# Side-chain swaps in a nanobody against UPF0301 protein E0E05_04890

The target was UPF0301 protein E0E05_04890 from Hyphomicrobiales.

Target sequence: MLKQRDQRSETGQFEGRFLVAMPGMNTSIFAESVVYLCAHSEEGAMGFLLNKPATITLSELIGHTEFGKAMALDTATVDRAAGPVRIGGPVDEHRGFVLHSGDYSIDTTIPVSDTIFLTSTVEILKSIVAGHGPHQAAVALGYAGWGAGQLEREIRDNAWLTMDADPEIVFAHNHDDKYPALIDRLGIGAANFIAEGGRA

Starting nanobody, numbered sequentially along the chain: EVQLVESGGGLVQPGGSLTLSCAASGFTFGDALNAWYRQAPGKKRELVAGVFIAGSTYYMDSVKGRFTISRDNAKNSVYLQMNSLRAEDTAVYYCAAVRFSGRLSFYWGQGTLVTVSS

Co-folded model of the target and the binder:
Amino acid sequence: MLKQRDQRSETGQFEGRFLVAMPGMNTSIFAESVVYLCAHSEEGAMGFLLNKPATITLSELIGHTEFGKAMALDTATVDRAAGPVRIGGPVDEHRGFVLHSGDYSIDTTIPVSDTIFLTSTVEILKSIVAGHGPHQAAVALGYAGWGAGQLEREIRDNAWLTMDADPEIVFAHNHDDKYPALIDRLGIGAANFIAEGGRA
Amino acid sequence: EVQLVESGGGLVQPGGSLTLSCAASGFTFGDALNAWYRQAPGKKRELVAGVFIAGSTYYMDSVKGRFTISRDNAKNSVYLQMNSLRAEDTAVYYCAAVRFSGRLSFYWGQGTLVTVSS
């Protein structure tokens, strides 16, 4: 059963959920996007695009760090562990963020849900290279941010639908499949793409 | 100015209980993720428990069913009730708050030592 959050959602209840862009309602990098929302409060919101590939691989990203310059990287193993790097959003677009499973934790690790965690320091990349990283990882460059009241207004204006997050989708390596799958789960496929509400 | 002040650590026997407290000033806990971390001797600091802005909770597997995190917005405080304590729970426990106000900001207490020993 698909459920759109109501008035209680305006109290910051969207954290840990997906935002799914309504077809035709968003532009640029947010068009046909899936966002994992990590924080939502009266002060704003923060999340990560899950389905927008970056032009850089994880091995290349690590190669730009001081520790990566000093190492002989097994690029195939490193890139397989985290999959393709994604553009998480336009804010701090050169800064790396890792959504990951709970078998990894350091002092900068934030729980985002019962099963998904966020770490944004270079130490997690070191751990991944050394074979001591989390079992599942999704690497993003930058994040998406909303100011106070902004996300609530965009949801009210039908720019986004919300749904429970699915960790399998968060960590899936094939970015192109995410949006169509979630649109189908929400039941807004062909009818919404037609954009005709004239059915009586 | 944001400040977090922890209290409640101490020496306890295995099977015993302690309550850790963290009081905040300079912001409202209800607008932040509030969490407890711990650092055992010779180990890196790890996340133990958290309470999300919306009020749901997280626990690491080894403490589920034994520890309870709670937040009292009227007192602007977060608590960690620790029951059935084990030797491996010996650590310095740190209160943290993670606030999003256009940027991620971490705030830390100084830590309180919990020693579980007979």

All structures and binding effects here were computed, so experiments might show something different.

## 1. A54F

Versus the starting design, which served as the first template, the A54F mutant was predicted to be a much weaker binder. In the binder's CDR2 loop, Ala54 had rested against target Gln13 and hydrogen-bonded through its backbone to Glu15. The mutant could not be placed reliably, so crowding by the ring was only a possible explanation.

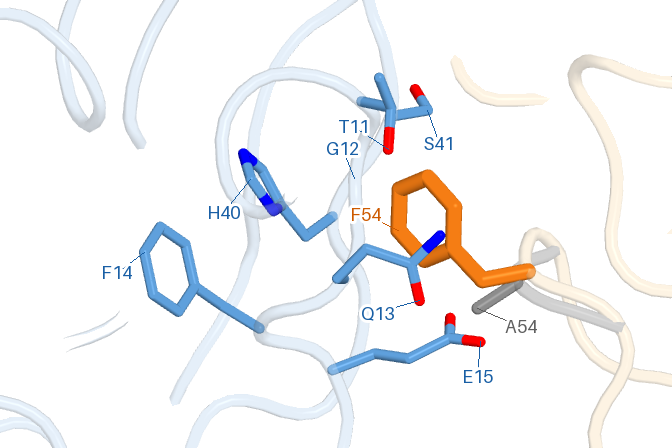
A54F overlaid on the template's pose, with the old side chain gray, the new one orange, and target residues including Gln13 and Glu15 blue. Here and below, any dashes link polar atoms that lie close in one sampled model; the text counts only contacts that most of the models share.

## 2. R99Y

The R99Y swap diminished predicted binding. Arg99, in the binder's CDR3, had formed a salt bridge with target Glu43, which a neutral tyrosine cannot do. Losing that charge pair may have been the cost, though no dependable structure emerged to check it against.

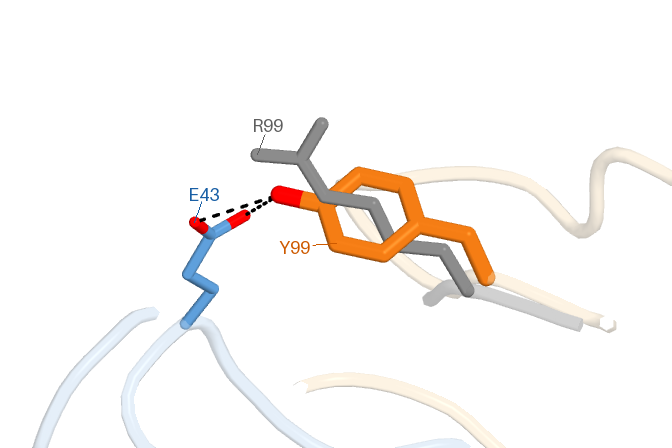
R99Y beside target Glu43.

## 3. D31N

The D31N mutant's predicted affinity increased, and it became the template. In CDR1, binder Asp31 had held a negative charge close to target Glu42 and Glu43. Asparagine, similar in size but neutral, settled against Ser41 and Glu43 of the target, probably because the repulsion was gone.

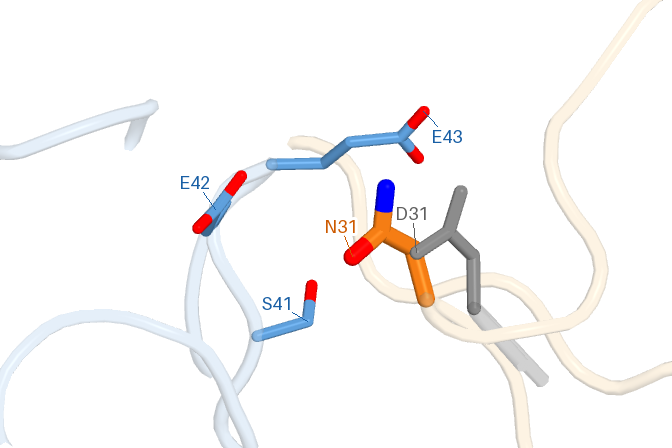
D31N with target Ser41, Glu42 and Glu43.

## 4. I53F

With I53F in place, the nanobody was expected to bind far worse than the template. Its CDR2 residue Ile53 had lain against the target strand at His40 and Ser41. Phenylalanine kept those contacts and added target Glu15 and Ala39, while binder Asn31 lost touch with Ser41. More contact did not mean a better fit, perhaps because the rigid ring was awkward to accommodate.

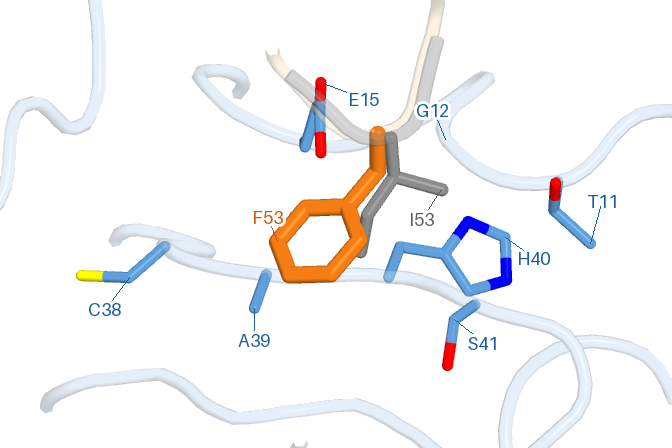
I53F with target Glu15, Ala39, His40 and Ser41.

## 5. I53Q/Y58V

For I53Q/Y58V, modelled binding was on par with the template, which was retained. Binder Gln53 kept target Ser41, gave up His40 and made a backbone hydrogen bond to Glu15. Also in CDR2, Val58 preserved tyrosine's contacts with target Pro111 and Phe117 and added Asp114. Both swaps may have been harmless, or their effects may have cancelled.

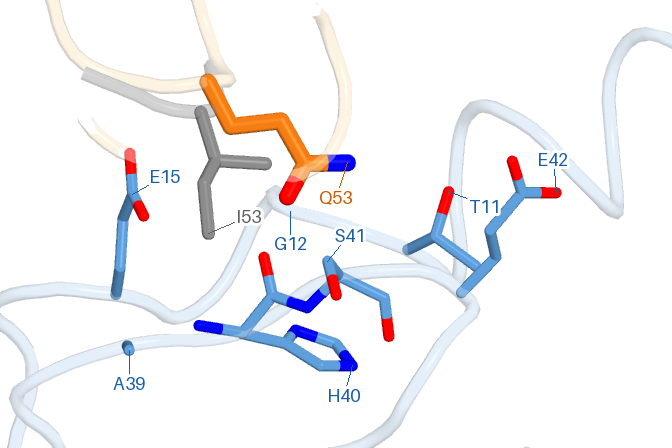
I53Q with target Glu15, His40 and Ser41.

## 6. I53N

I53N made the nanobody a poorer binder in the prediction. Its Asn53 hydrogen-bonded to the backbone of target His40 but lost isoleucine's packing against His40 and Ser41. A short polar side chain apparently could not cover this surface well enough.

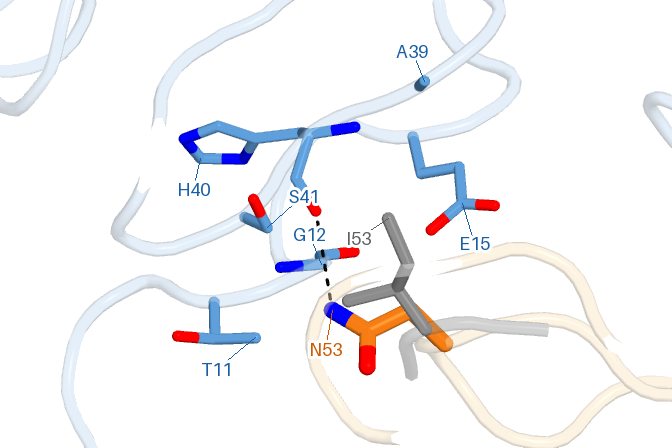
I53N with target Ala39, His40 and Ser41.

## 7. F52R

Compared with the template, F52R was predicted to be by far the stronger binder, and it was carried forward. In CDR2, Phe52 had leaned on the target loop at Pro111, Val112 and Ser113. Arginine still lay along the latter two, while adding a hydrogen bond to the Pro111 backbone and a salt bridge to target Asp114. Its long stem and charged tip seemed to suit a loop offering both packing surface and polar partners.

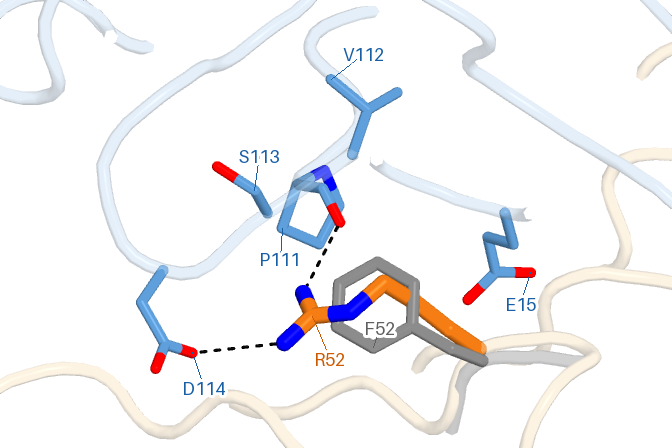
F52R with target Pro111, Val112, Ser113 and Asp114.

## 8. R52Y/R99P

Together, R52Y/R99P sharply diminished computed binding. The swaps removed the binder arginines that had paired with target Asp114 and Glu43, and proline may also have distorted CDR3. The mutant's position on the target was uncertain, and the loss could not be apportioned between the swaps.

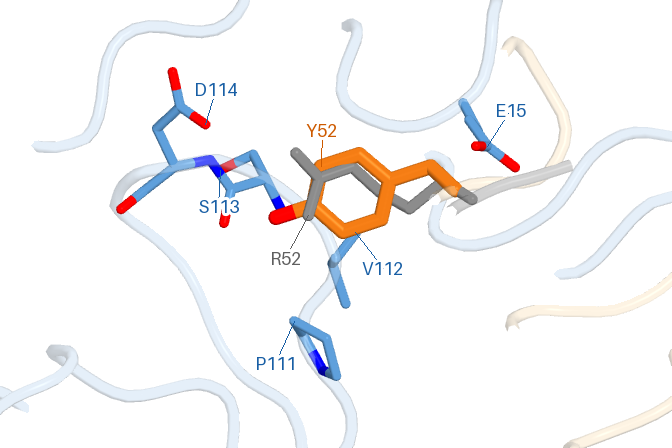
R52Y with the target loop from Pro111 to Asp114.

## 9. Y58R

The Y58R mutant's modelled affinity decreased. Binder Arg58 retained tyrosine's contacts with target Pro111 and Phe117 and hydrogen-bonded to the Asp114 backbone, but binder Arg52 lost its hydrogen bond to Pro111. A second arginine on the same target loop may have disturbed the first.

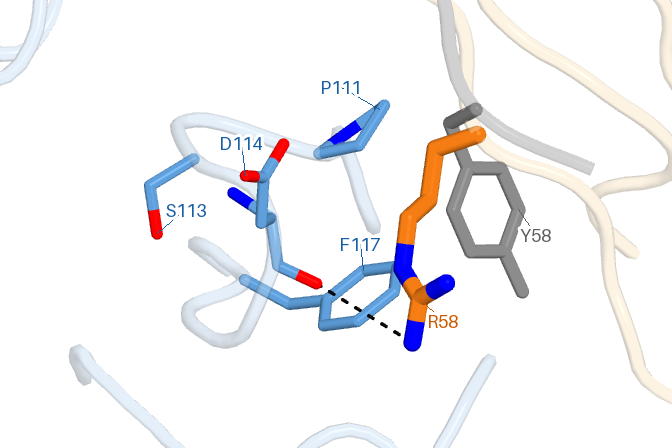
Y58R with target Pro111, Asp114 and Phe117.

## 10. R103M

Carrying R103M, the nanobody was expected to bind about as well as before, so the template stayed. In CDR3, Arg103 had formed a salt bridge with target Asp92, whereas methionine only grazed target Tyr143. This particular charge pair appeared to contribute little.

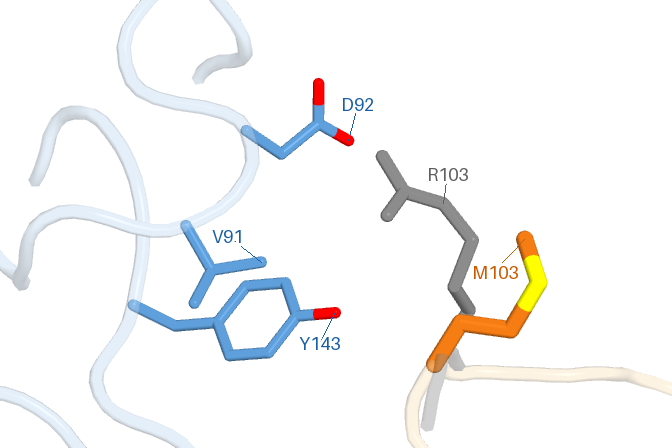
R103M with target Val91, Asp92 and Tyr143.

## 11. N31D/F100Y

For N31D/F100Y, predicted binding roughly matched the template's, and neither swap was kept. Binder Asp31 again placed a negative charge near target Glu42. In CDR3, Phe100 had touched target Ala39 and Met46, while Tyr100 lay against Gly44, Ala45, Met46 and Tyr143. Tyrosine may have offset the returning repulsion, but it was never tested alone.

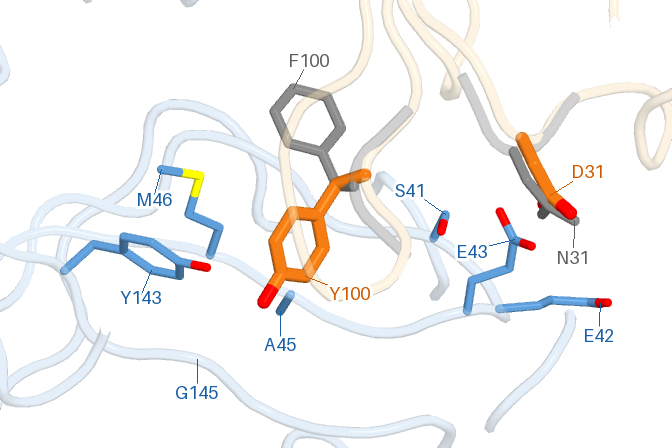
N31D/F100Y with target Glu42, Glu43, Met46 and Tyr143.

## 12. N31S/I53K

N31S/I53K made no clear difference to computed binding, leaving the template unchanged. Binder Ser31 merely brushed target Ser41 through Glu43, where asparagine had sat more snugly. Binder Lys53 lost target His40 and Glu15 but kept Ser41, reached Gly12 and formed a salt bridge with Glu42. The new charge pair may have balanced the lost contacts.

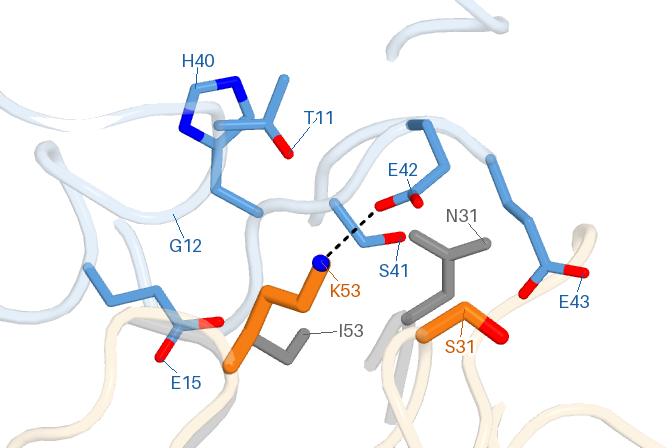
N31S/I53K with target Gly12, Ser41, Glu42 and Glu43.

## 13. L104Y

Set against the template, L104Y was the stronger binder in the prediction and replaced it. In CDR3, Leu104 had contacted target Met46. Tyrosine kept that contact, packed against target Tyr143 and took over from binder Gly102 in making a backbone hydrogen bond to it. The broader ring probably covered these strand residues more fully.

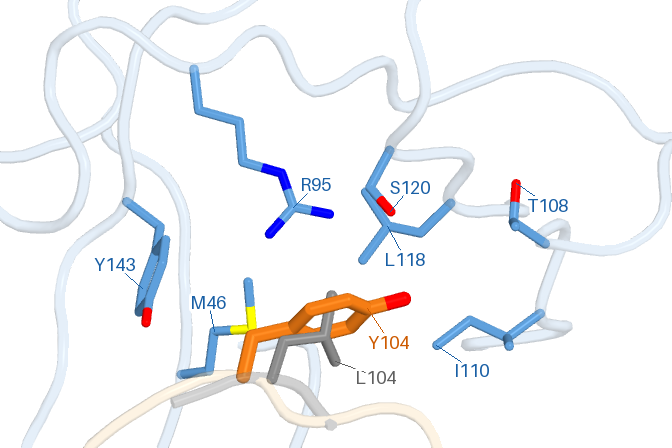
L104Y with target Met46, Arg95 and Tyr143.

## 14. F29V/S101T

F29V/S101T enhanced predicted binding, and both swaps entered the template. Binder position 29, in CDR1, made no lasting target contact with either side chain, and Thr101 in CDR3 touched target Glu43 as serine had. New backbone-to-backbone hydrogen bonds joined binder Phe100 to target Gly44 and binder Gly102 to target Trp146. Beta-branched threonine might have favored an extended CDR3, or valine might have shifted the loops indirectly, so neither could be credited alone.

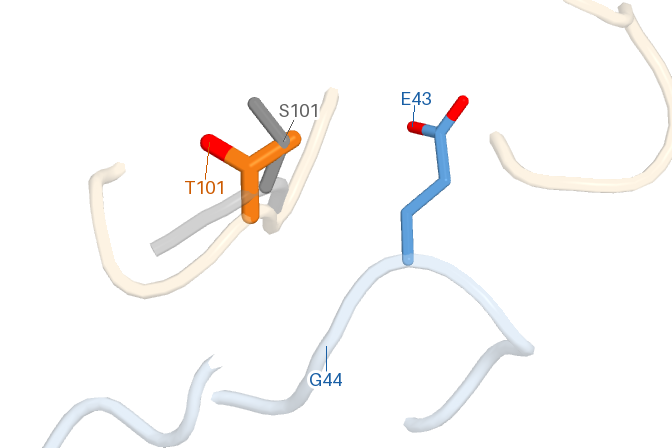
S101T with target Glu43 and Gly44.

## 15. R103L/Y104S

For R103L/Y104S, modelled binding was much weaker than the template's. Binder Leu103 met target Asp92, whereas arginine had only skimmed Tyr143. Binder Ser104 lost tyrosine's hold on target Met46 and Tyr143 and scarcely reached Arg95, and the backbone bonds to target Gly44 and Trp146 disappeared. Since position 103 had tolerated methionine, losing the ring was the likelier cause, though this was not isolated.

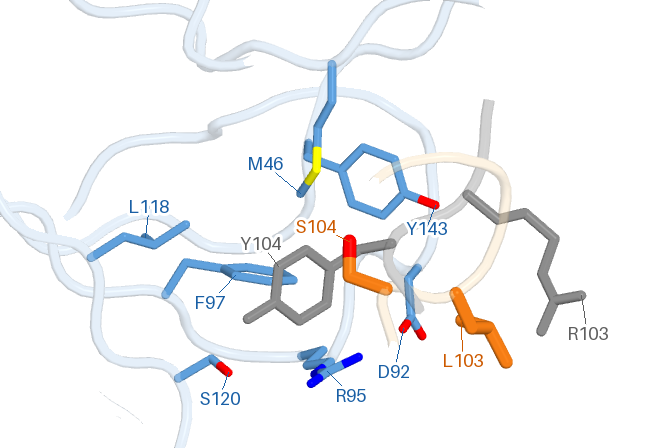
R103L/Y104S with target Met46, Asp92, Arg95 and Tyr143.

## What the target wants from a binder

The best design carried F29V/D31N/F52R/S101T/L104Y and was predicted to bind far better than the start.

Its sequence: EVQLVESGGGLVQPGGSLTLSCAASGFTVGNALNAWYRQAPGKKRELVAGVRIAGSTYYMDSVKGRFTISRDNAKNSVYLQMNSLRAEDTAVYYCAAVRFTGRYSFYWGQGTLVTVSS

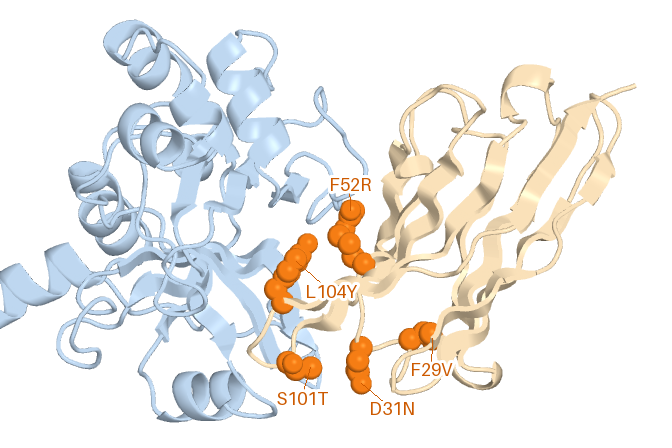
The whole final complex, with the target pale blue, the binder pale orange and side chains differing from the start as orange spheres.

The predictions favored a binder that complemented the target's acidic loops: Arg52 facing target Asp114, Arg99 facing Glu43, and a neutral residue at 31 beside Glu42 and Glu43. They also favored an aromatic residue at binder position 104 over target Met46 and Tyr143, and the Val29/Thr101 pair, which came with backbone pairing between CDR3 and the target strands.

In CDR2, a small Ala54, an aliphatic Ile53 and an uncharged Tyr58 were never bettered, although glutamine or lysine at 53 and valine at 58 were tolerated in double mutants. Binder position 103 did not seem to need its charge. The predictions disfavored phenylalanine at 53 or 54, asparagine at 53, arginine at 58, and the mutants that gave up Arg52, Arg99 or Tyr104.